Designing a minibinder for an ankyrin repeat protein

The target is an ankyrin repeat domain-containing protein from Polaromonas sp., or possibly one domain of it.

Target sequence: MDRAFNADSLPIVRALLASGANVNACDSNNDQLIHSVASFGDVELLTSVIAAGGNVNASNNYRVQPIQLAALWGKTAMLQALIAAGADIHTLALSGKQPIHNAAKSKSAEALKILIGAGSNVNAKDDDGRRPLDFALQSGTSEMVAVLRAAGAVTGAN

Starting binder sequence: MSLREQIEELSEEIIEEVREEDEELGERIAAVVEELFGEEALAAGLEATPERFEAMEELRALFQEAAELGLDRFKAGKLLDLFVYAMN

Modelled complex:
Amino acid sequence: MDRAFNADSLPIVRALLASGANVNACDSNNDQLIHSVASFGDVELLTSVIAAGGNVNASNNYRVQPIQLAALWGKTAMLQALIAAGADIHTLALSGKQPIHNAAKSKSAEALKILIGAGSNVNAKDDDGRRPLDFALQSGTSEMVAVLRAAGAVTGAN
Amino acid sequence: MSLREQIEELSEEIIEEVREEDEELGERIAAVVEELFGEEALAAGLEATPERFEAMEELRALFQEAAELGLDRFKAGKLLDLFVYAMN
């Protein structure tokens, strides 16, 4: 969809959704609109996409689902909305990462708290044996490390 | 079109669009894109390092600024997603 810079596409996307446009159309990566909404949209738009038949658990060629993008970017309102809509908090991307690994890379301790409270495994290992705490120690904040440790997280060094 | 070609094409499109509204913001975006996807980053294999996630967060913040000037948020979100996929 080709758009002028001075026009936000949000109203046009809303109009297309209201007209029954195929919200589940995929690009060459099997990305759907709901992936972009999770990364840079808002909860109101997410609600519209779901109402139009969007799949909260849509998986692309990298087995990335919307919840993993919301977690990575620390979008706490989006993350809560996706979970409430039935997003799989344990979904595995191709790297074996789950949403809690993505949240541990974010700068958002609140995203971690949301996933922990929803029942995420704080000691889940990705395909390289890395756990959420490993990522938080590498690139997170001291608050994120404290949140994970308080929930029983350990490093994947063993 | 390969993931890298998609990133390159969409990045150039976004940078030019932003430059037309705010040249300095466009140059800041271009600099971060070069850090994330330039020849040096490509030679290093696009690994998911703390520095690269910090650059991605900076890019996202710049896109928020650009969105206030009218940058299409879904175009911006797509580019961010492509960078995420490239680092897996």

All structures and binding outcomes here are computed predictions, and none has been measured.

Round 1. Problem: The binder's Asp81, in helix 5, hydrogen-bonds to target Ser39, rests against Leu69 and lies near the like-charged Asp31. Is any binding benefit predicted from Asp81Asn? Solution: Yes, a predicted benefit. Asn81 keeps the Ser39 and Leu69 contacts and adds a hydrogen bond to the target's His35 backbone. The amide probably relieves repulsion while supplying a donor that aspartate lacks. The substitution is carried forward.

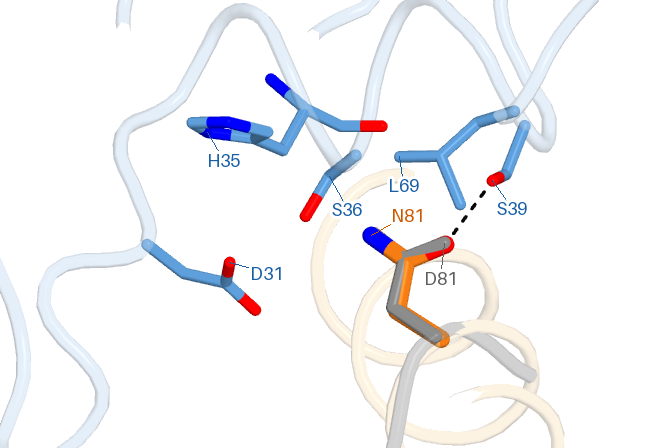
Asp81Asn near target Asp31, His35 and Ser39, with the old side chain gray, the new one orange and target residues blue. These views use one predicted model apiece and draw its polar contacts as dashes; the description keeps to bonds found in a majority of the models.

Round 2. Problem: Binder Arg60, in helix 4, lies against target Phe40, Trp73 and the like-charged Lys75. Binder Phe74, in helix 5, touches target Leu33, Val37 and Leu45. Is Arg60His + Phe74Ile better, worse or tied with the best design so far? Solution: Better, by prediction. His60 keeps both aromatic neighbors and hydrogen-bonds to the target's Ser39 backbone, while Ile74 meets Val13, Leu33 and Ser36. Less repulsion or a better hydrophobic fit could be responsible. Both substitutions are carried forward.

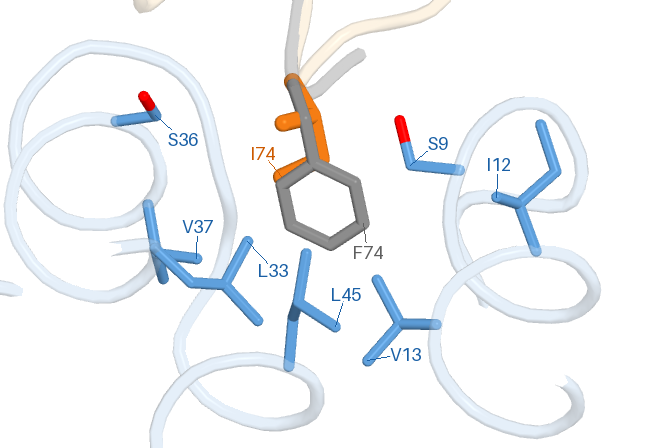
Phe74Ile among target Val13, Leu33, Ser36, Val37 and Leu45.

Round 3. Problem: Binder Tyr85, in helix 5, hydrogen-bonds to target Asp31 and Asn60 and lies against Tyr62 and Val64. Does Tyr85Arg make the association less stable? Solution: Yes, the modelled association becomes less stable. The binder shifts, and Arg85 bonds to target Asn29, which loses its bond to binder Gln6. Tyr62 contact survives, but losing both of tyrosine's hydrogen bonds probably hurts.

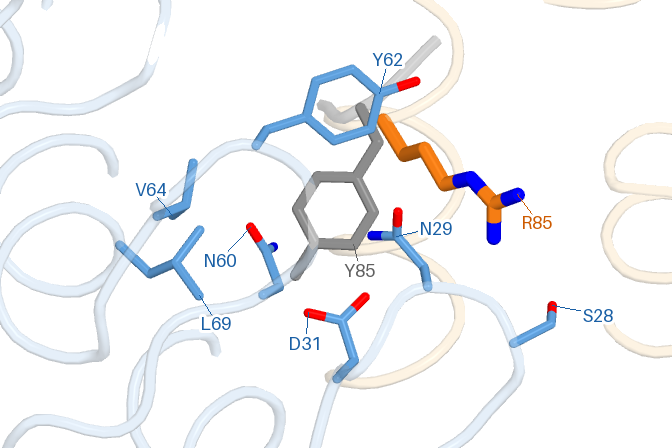
Tyr85Arg with target Asn29, Asp31, Asn60 and Tyr62.

Round 4. Problem: Binder Asn81 hydrogen-bonds to target Ser39 and the His35 backbone, and touches Leu69. What is the expected outcome of Asn81His? Solution: Probably greatly diminished binding. His81 bonds to target Asp31 and Ser39 but gives up the His35 backbone bond. The ring may be too bulky for a site that suits a small amide.

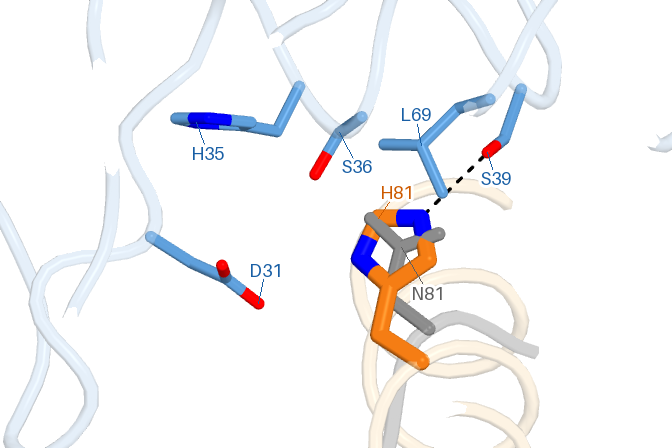
Asn81His beside target Asp31, His35, Ser39 and Leu69.

Round 5. Problem: Binder Ala67, in helix 4, grazes target Asp8 and Phe40, while binder Ile74 contacts Val13, Leu33 and Ser36. Does Ala67Gly + Ile74Val offer any benefit? Solution: None, the pair is a predicted liability. Gly67 has no consistent contact, and Val74 retains only Leu33. Both side chains shrink, which may loosen the packing, and glycine can also weaken a helix.

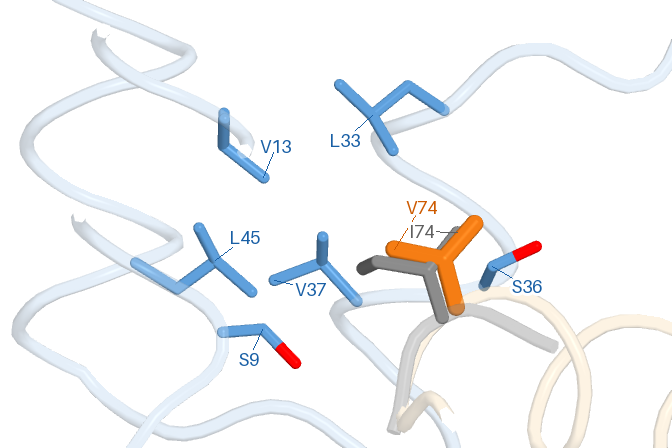
Ile74Val near target Val13, Leu33 and Ser36.

Round 6. Problem: Binder Asp72, in a loop, brushes target Ile12, and binder Lys78, in helix 5, brushes Ser36. Is Asp72Asn + Lys78Arg better, worse or a tie? Solution: A predicted tie. Asn72 just reaches target Ser9, and Arg78 forms a salt bridge with Asp27. That bridge may be too exposed to water to add much. Neither substitution is kept.

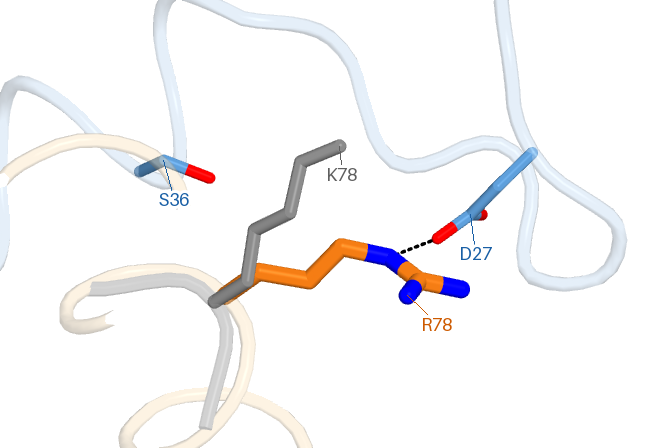
Lys78Arg with target Asp27 and Ser36.

Round 7. Problem: Binder Asp72 makes only glancing contact with target Ile12. Does Asp72Glu destabilize the association? Solution: No, computed stability is about the same. The longer Glu72 rests on target Ser9, but this loop position seems to contribute little. Asp72 stays.

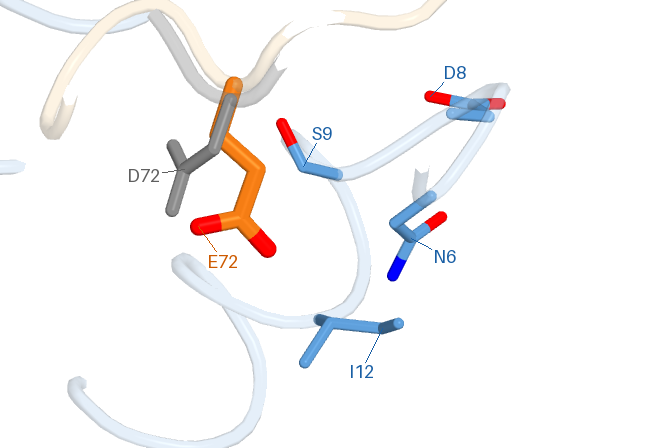
Asp72Glu near target Ser9 and Ile12.

Round 8. Problem: The binder's loop residue Leu71 has no consistent target contact, while its Tyr85 bonds to target Asp31 and Asn60. What is expected of Leu71Met + Tyr85Gln? Solution: Probably much weaker binding. Met71 reaches target Phe5 and Phe40. Gln85 bonds to Asn29 and Asp31 but misses Asn60, and binder Gln6 loses Asn29. The resemblance to round 3 points toward position 85, though Met71 may share the blame.

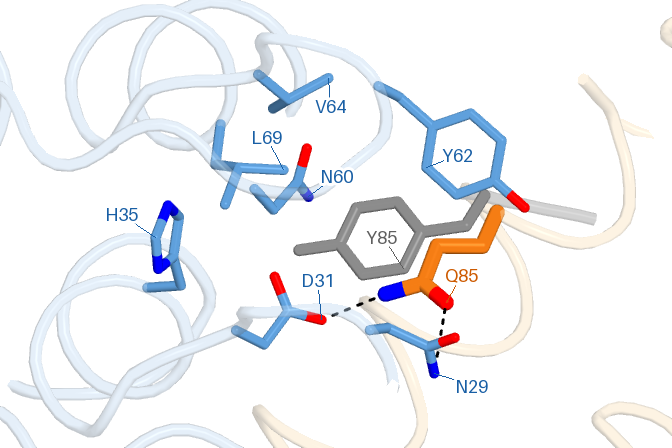
Tyr85Gln among target Asn29, Asp31, Asn60 and Tyr62.

Round 9. Problem: Binder Met56, in helix 4, leans on target Trp73, and binder Ala76, in helix 5, on Phe40. Is there any benefit from Met56Ile + Ala76Asn? Solution: None, it is a large predicted liability. Both new residues keep the same partners, so the contacts do not explain the drop. Branched isoleucine may fit poorly, or polar asparagine may be costly to bury against a ring.

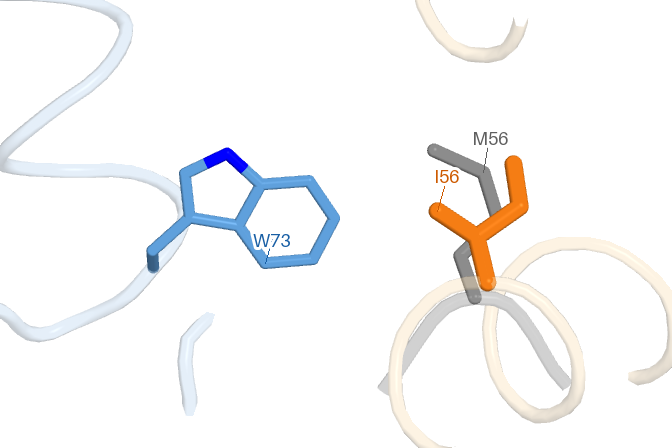
Met56Ile against target Trp73.

Round 10. Problem: In binder helix 4, Glu54 skims target Lys107 and Phe63 sits against Phe40. Would you tag Glu54Met + Phe63His as better, worse or tied? Solution: Worse, in the prediction. Met54 makes no lasting contact, while His63 still meets target Phe40. A more polar ring may be a poorer partner for phenylalanine, although the loss of Glu54's charge could also matter.

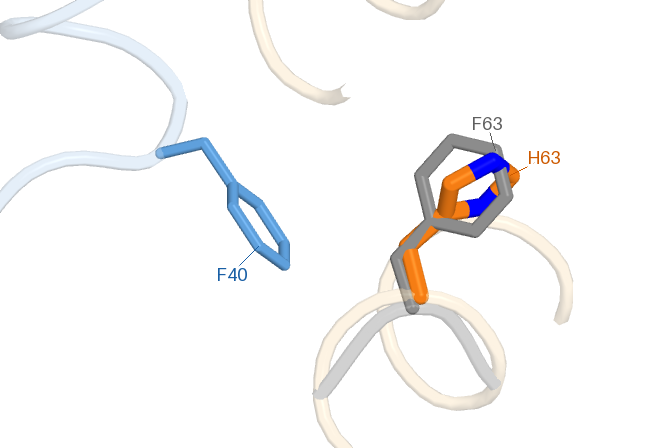
Phe63His beside target Phe40.

Round 11. Problem: Binder His60 bonds to the target's Ser39 backbone and touches Phe40 and Trp73, while the binder's loop residue Gly70 has no regular partner. Does His60Trp + Gly70Asn make the association less stable? Solution: Yes, it is predicted to be less stable. Trp60 keeps those contacts and adds target Lys75, and Asn70 grazes Asn6. The contacts give no clear cause, but crowding by tryptophan or strain in a loop without its glycine is plausible.

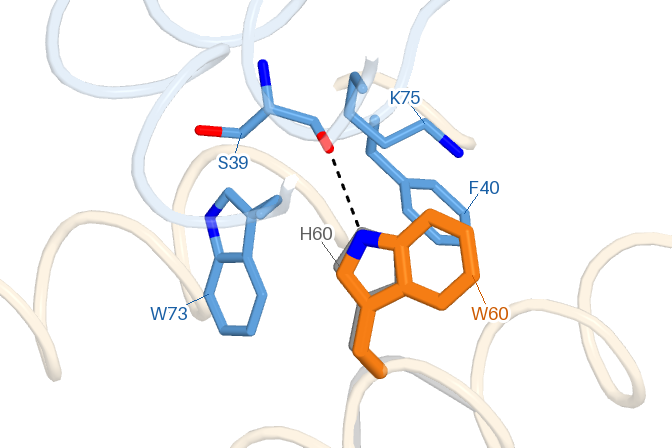
His60Trp with target Ser39, Phe40, Trp73 and Lys75.

Round 12. Problem: Binder Met56 rests on target Trp73. What binding outcome is expected from Met56Phe? Solution: Probably diminished binding. Phe56 also touches Trp73, so the difference may lie in shape. Flexible methionine could settle against the indole more easily than either a rigid ring or the branched isoleucine of round 9.

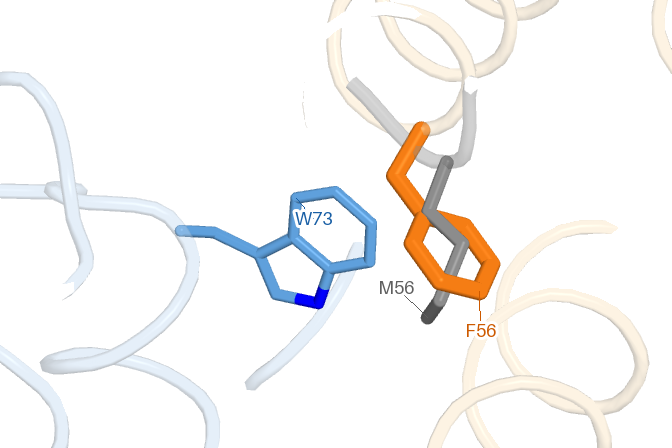
Met56Phe next to target Trp73.

Round 13. Problem: Binder Glu54 lightly touches target Lys107, and binder Tyr85 bonds to Asp31 and Asn60 while contacting Tyr62 and Val64. Any benefit from Glu54Lys + Tyr85Asn? Solution: No predicted benefit, and no harm. Lys54 has no stable contact. Asn85 loses target Val64 but keeps Tyr62 and both hydrogen bonds, suggesting that those bonds matter more than the ring. The pair is not kept.

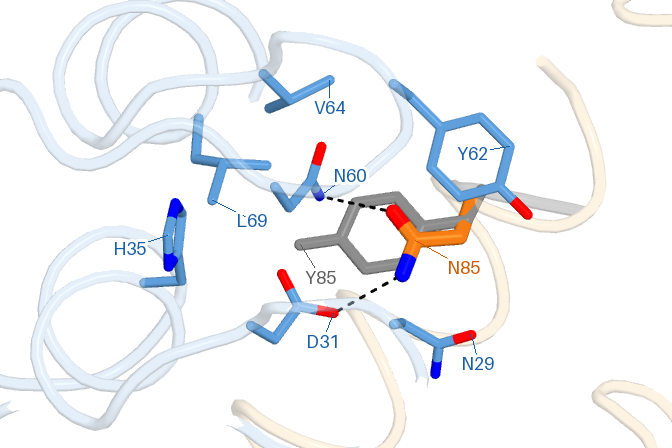
Tyr85Asn with target Asp31, Asn60, Tyr62 and Val64.

Round 14. Problem: In binder helix 5, Arg73 lies against target Phe40 and bonds to its backbone, while Leu80 touches both Phe40 and Trp73. Is Arg73Tyr + Leu80Ala better, worse or a tie? Solution: Far worse, by prediction. Binder Tyr73 contacts target Ser9 and Phe40 without the hydrogen bond, and Ala80 reaches only Trp73. Trimming leucine may leave a gap beside the two rings, but its effect cannot be separated from the tyrosine's.

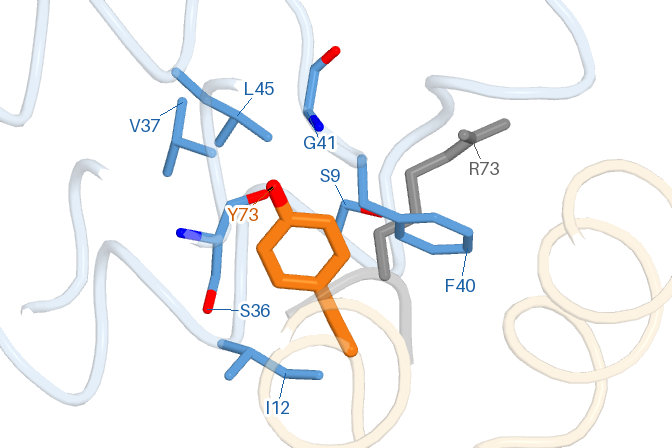
Arg73Tyr near target Ser9 and Phe40.

Round 15. Problem: Binder Gln6, in helix 1, hydrogen-bonds to target Asn29. Does Gln6Glu lower the stability of the complex? Solution: No, modelled stability hardly changes. Glu6 bonds to both Ser28 and Asn29 of the target, and binder Glu17, Val18 and Glu21 gain contact with Phe5. These additions may be too peripheral to count, and Gln6 stays.

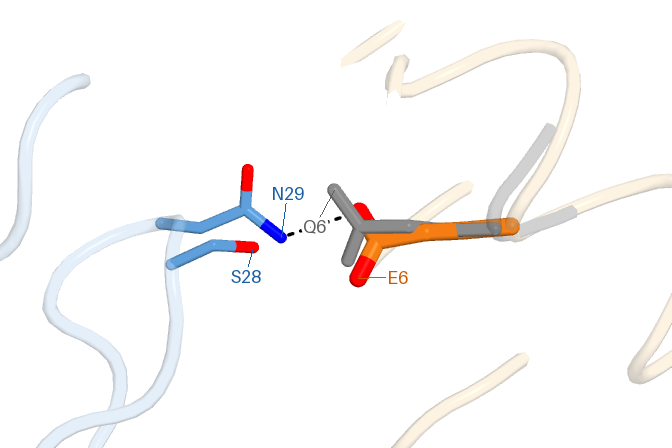
Gln6Glu beside target Ser28 and Asn29.

Round 16. Problem: Binder Tyr85 pairs hydrogen bonds to target Asp31 and Asn60 with packing against Tyr62 and Val64. What is the expected outcome of Tyr85Trp? Solution: Probably weaker binding. Trp85 touches Asp31, Asn60 and Tyr62 but bonds to none, and binder Gln6 again loses target Asn29. A larger ring apparently cannot replace well-placed polar contacts.

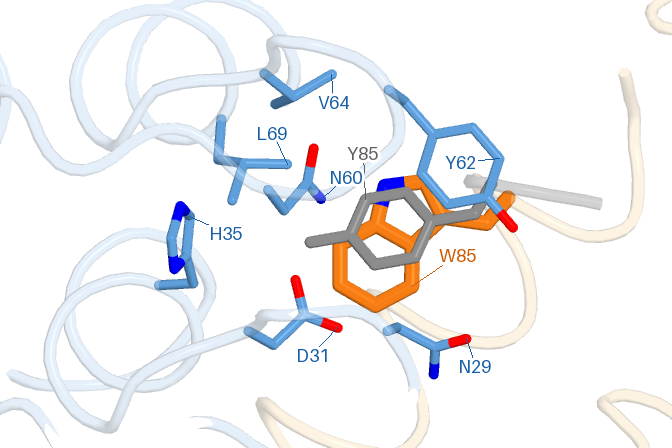
Tyr85Trp among target Asp31, Asn60, Tyr62 and Val64.

Round 17. Problem: Binder Arg73, at the start of helix 5, touches target Phe40 and hydrogen-bonds to its backbone. Is there any benefit from Arg73Pro? Solution: Yes, a predicted benefit. Pro73 gives up the bond but nestles against target Ser9, Ile12 and Phe40. Its compact nonpolar ring probably suits this patch, and proline often fits well in a helix's first turn. The substitution is carried forward.

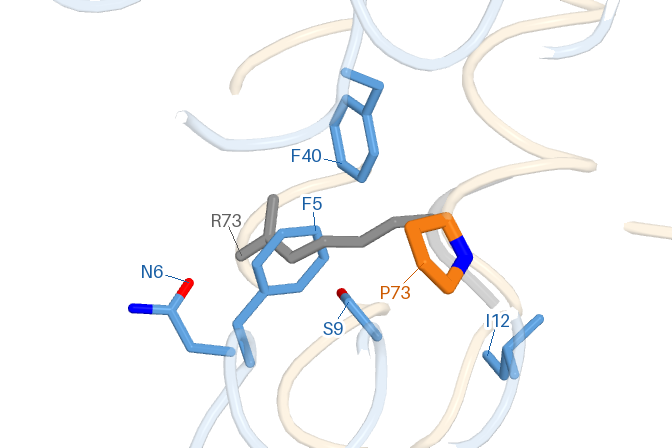
Arg73Pro with target Ser9, Ile12 and Phe40.

Round 18. Problem: Asn88, the binder's C-terminal residue, has no consistent target contact. Is Asn88Gln better, worse or tied with the best design so far? Solution: A predicted tie. Gln88 only brushes target Tyr62, Val64 and Ser95, probably too lightly to matter. Asn88 stays.

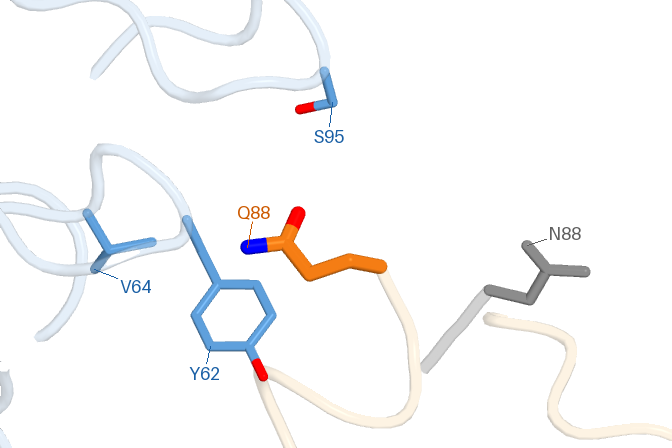
Asn88Gln near target Tyr62, Val64 and Ser95.

The best design overall comes from round 17 and carries Arg60His + Arg73Pro + Phe74Ile + Asp81Asn. It is predicted to bind far better than the starting design, and its interface is modelled with confidence.

Final binder sequence: MSLREQIEELSEEIIEEVREEDEELGERIAAVVEELFGEEALAAGLEATPERFEAMEELHALFQEAAELGLDPIKAGKLLNLFVYAMN

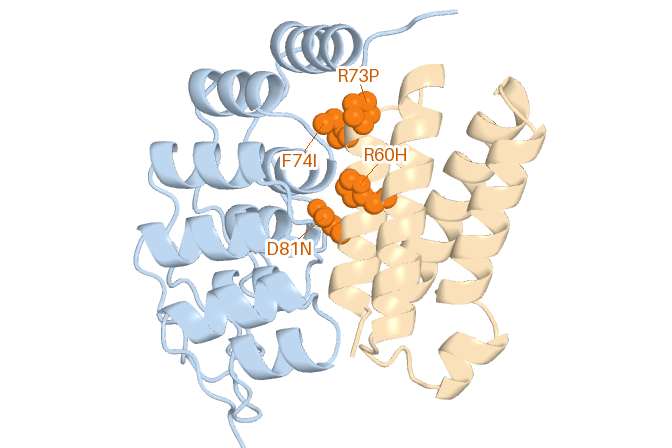
The whole final complex, with the target pale blue, the binder pale orange and the side chains that differ from the start as orange spheres.

What does this target want from a binder? The predictions favor close, largely nonpolar packing around target Phe40 and Trp73, supplied by Met56, Phe63, Ala76 and Leu80 in binder helices 4 and 5, with Phe53 and Val84 also covering target Leu72 and Trp73. Methionine is preferred to phenylalanine at binder position 56, and compact proline to arginine at 73. The support for Ile74, Phe63, Ala76 and Leu80 is less direct, since those positions changed only in pairs.

Beside this packing, the predictions favor neutral side chains with well-placed hydrogen bonds. Binder Asn81 reaches target Ser39 and the His35 backbone, and binder His60, which arrived with Ile74, reaches the Ser39 backbone. Binder position 85 does best when it bonds to both Asp31 and Asn60 of the target, as tyrosine and asparagine do.

The predictions argue against a negative charge or a histidine ring at binder position 81, against residues at 85 that miss target Asn60 and, more tentatively, against smaller or more polar residues around target Phe40's established nonpolar partners at binder positions 63, 76 and 80. Extra contacts from binder positions 6, 72, 78 and 88 bring no computed gain.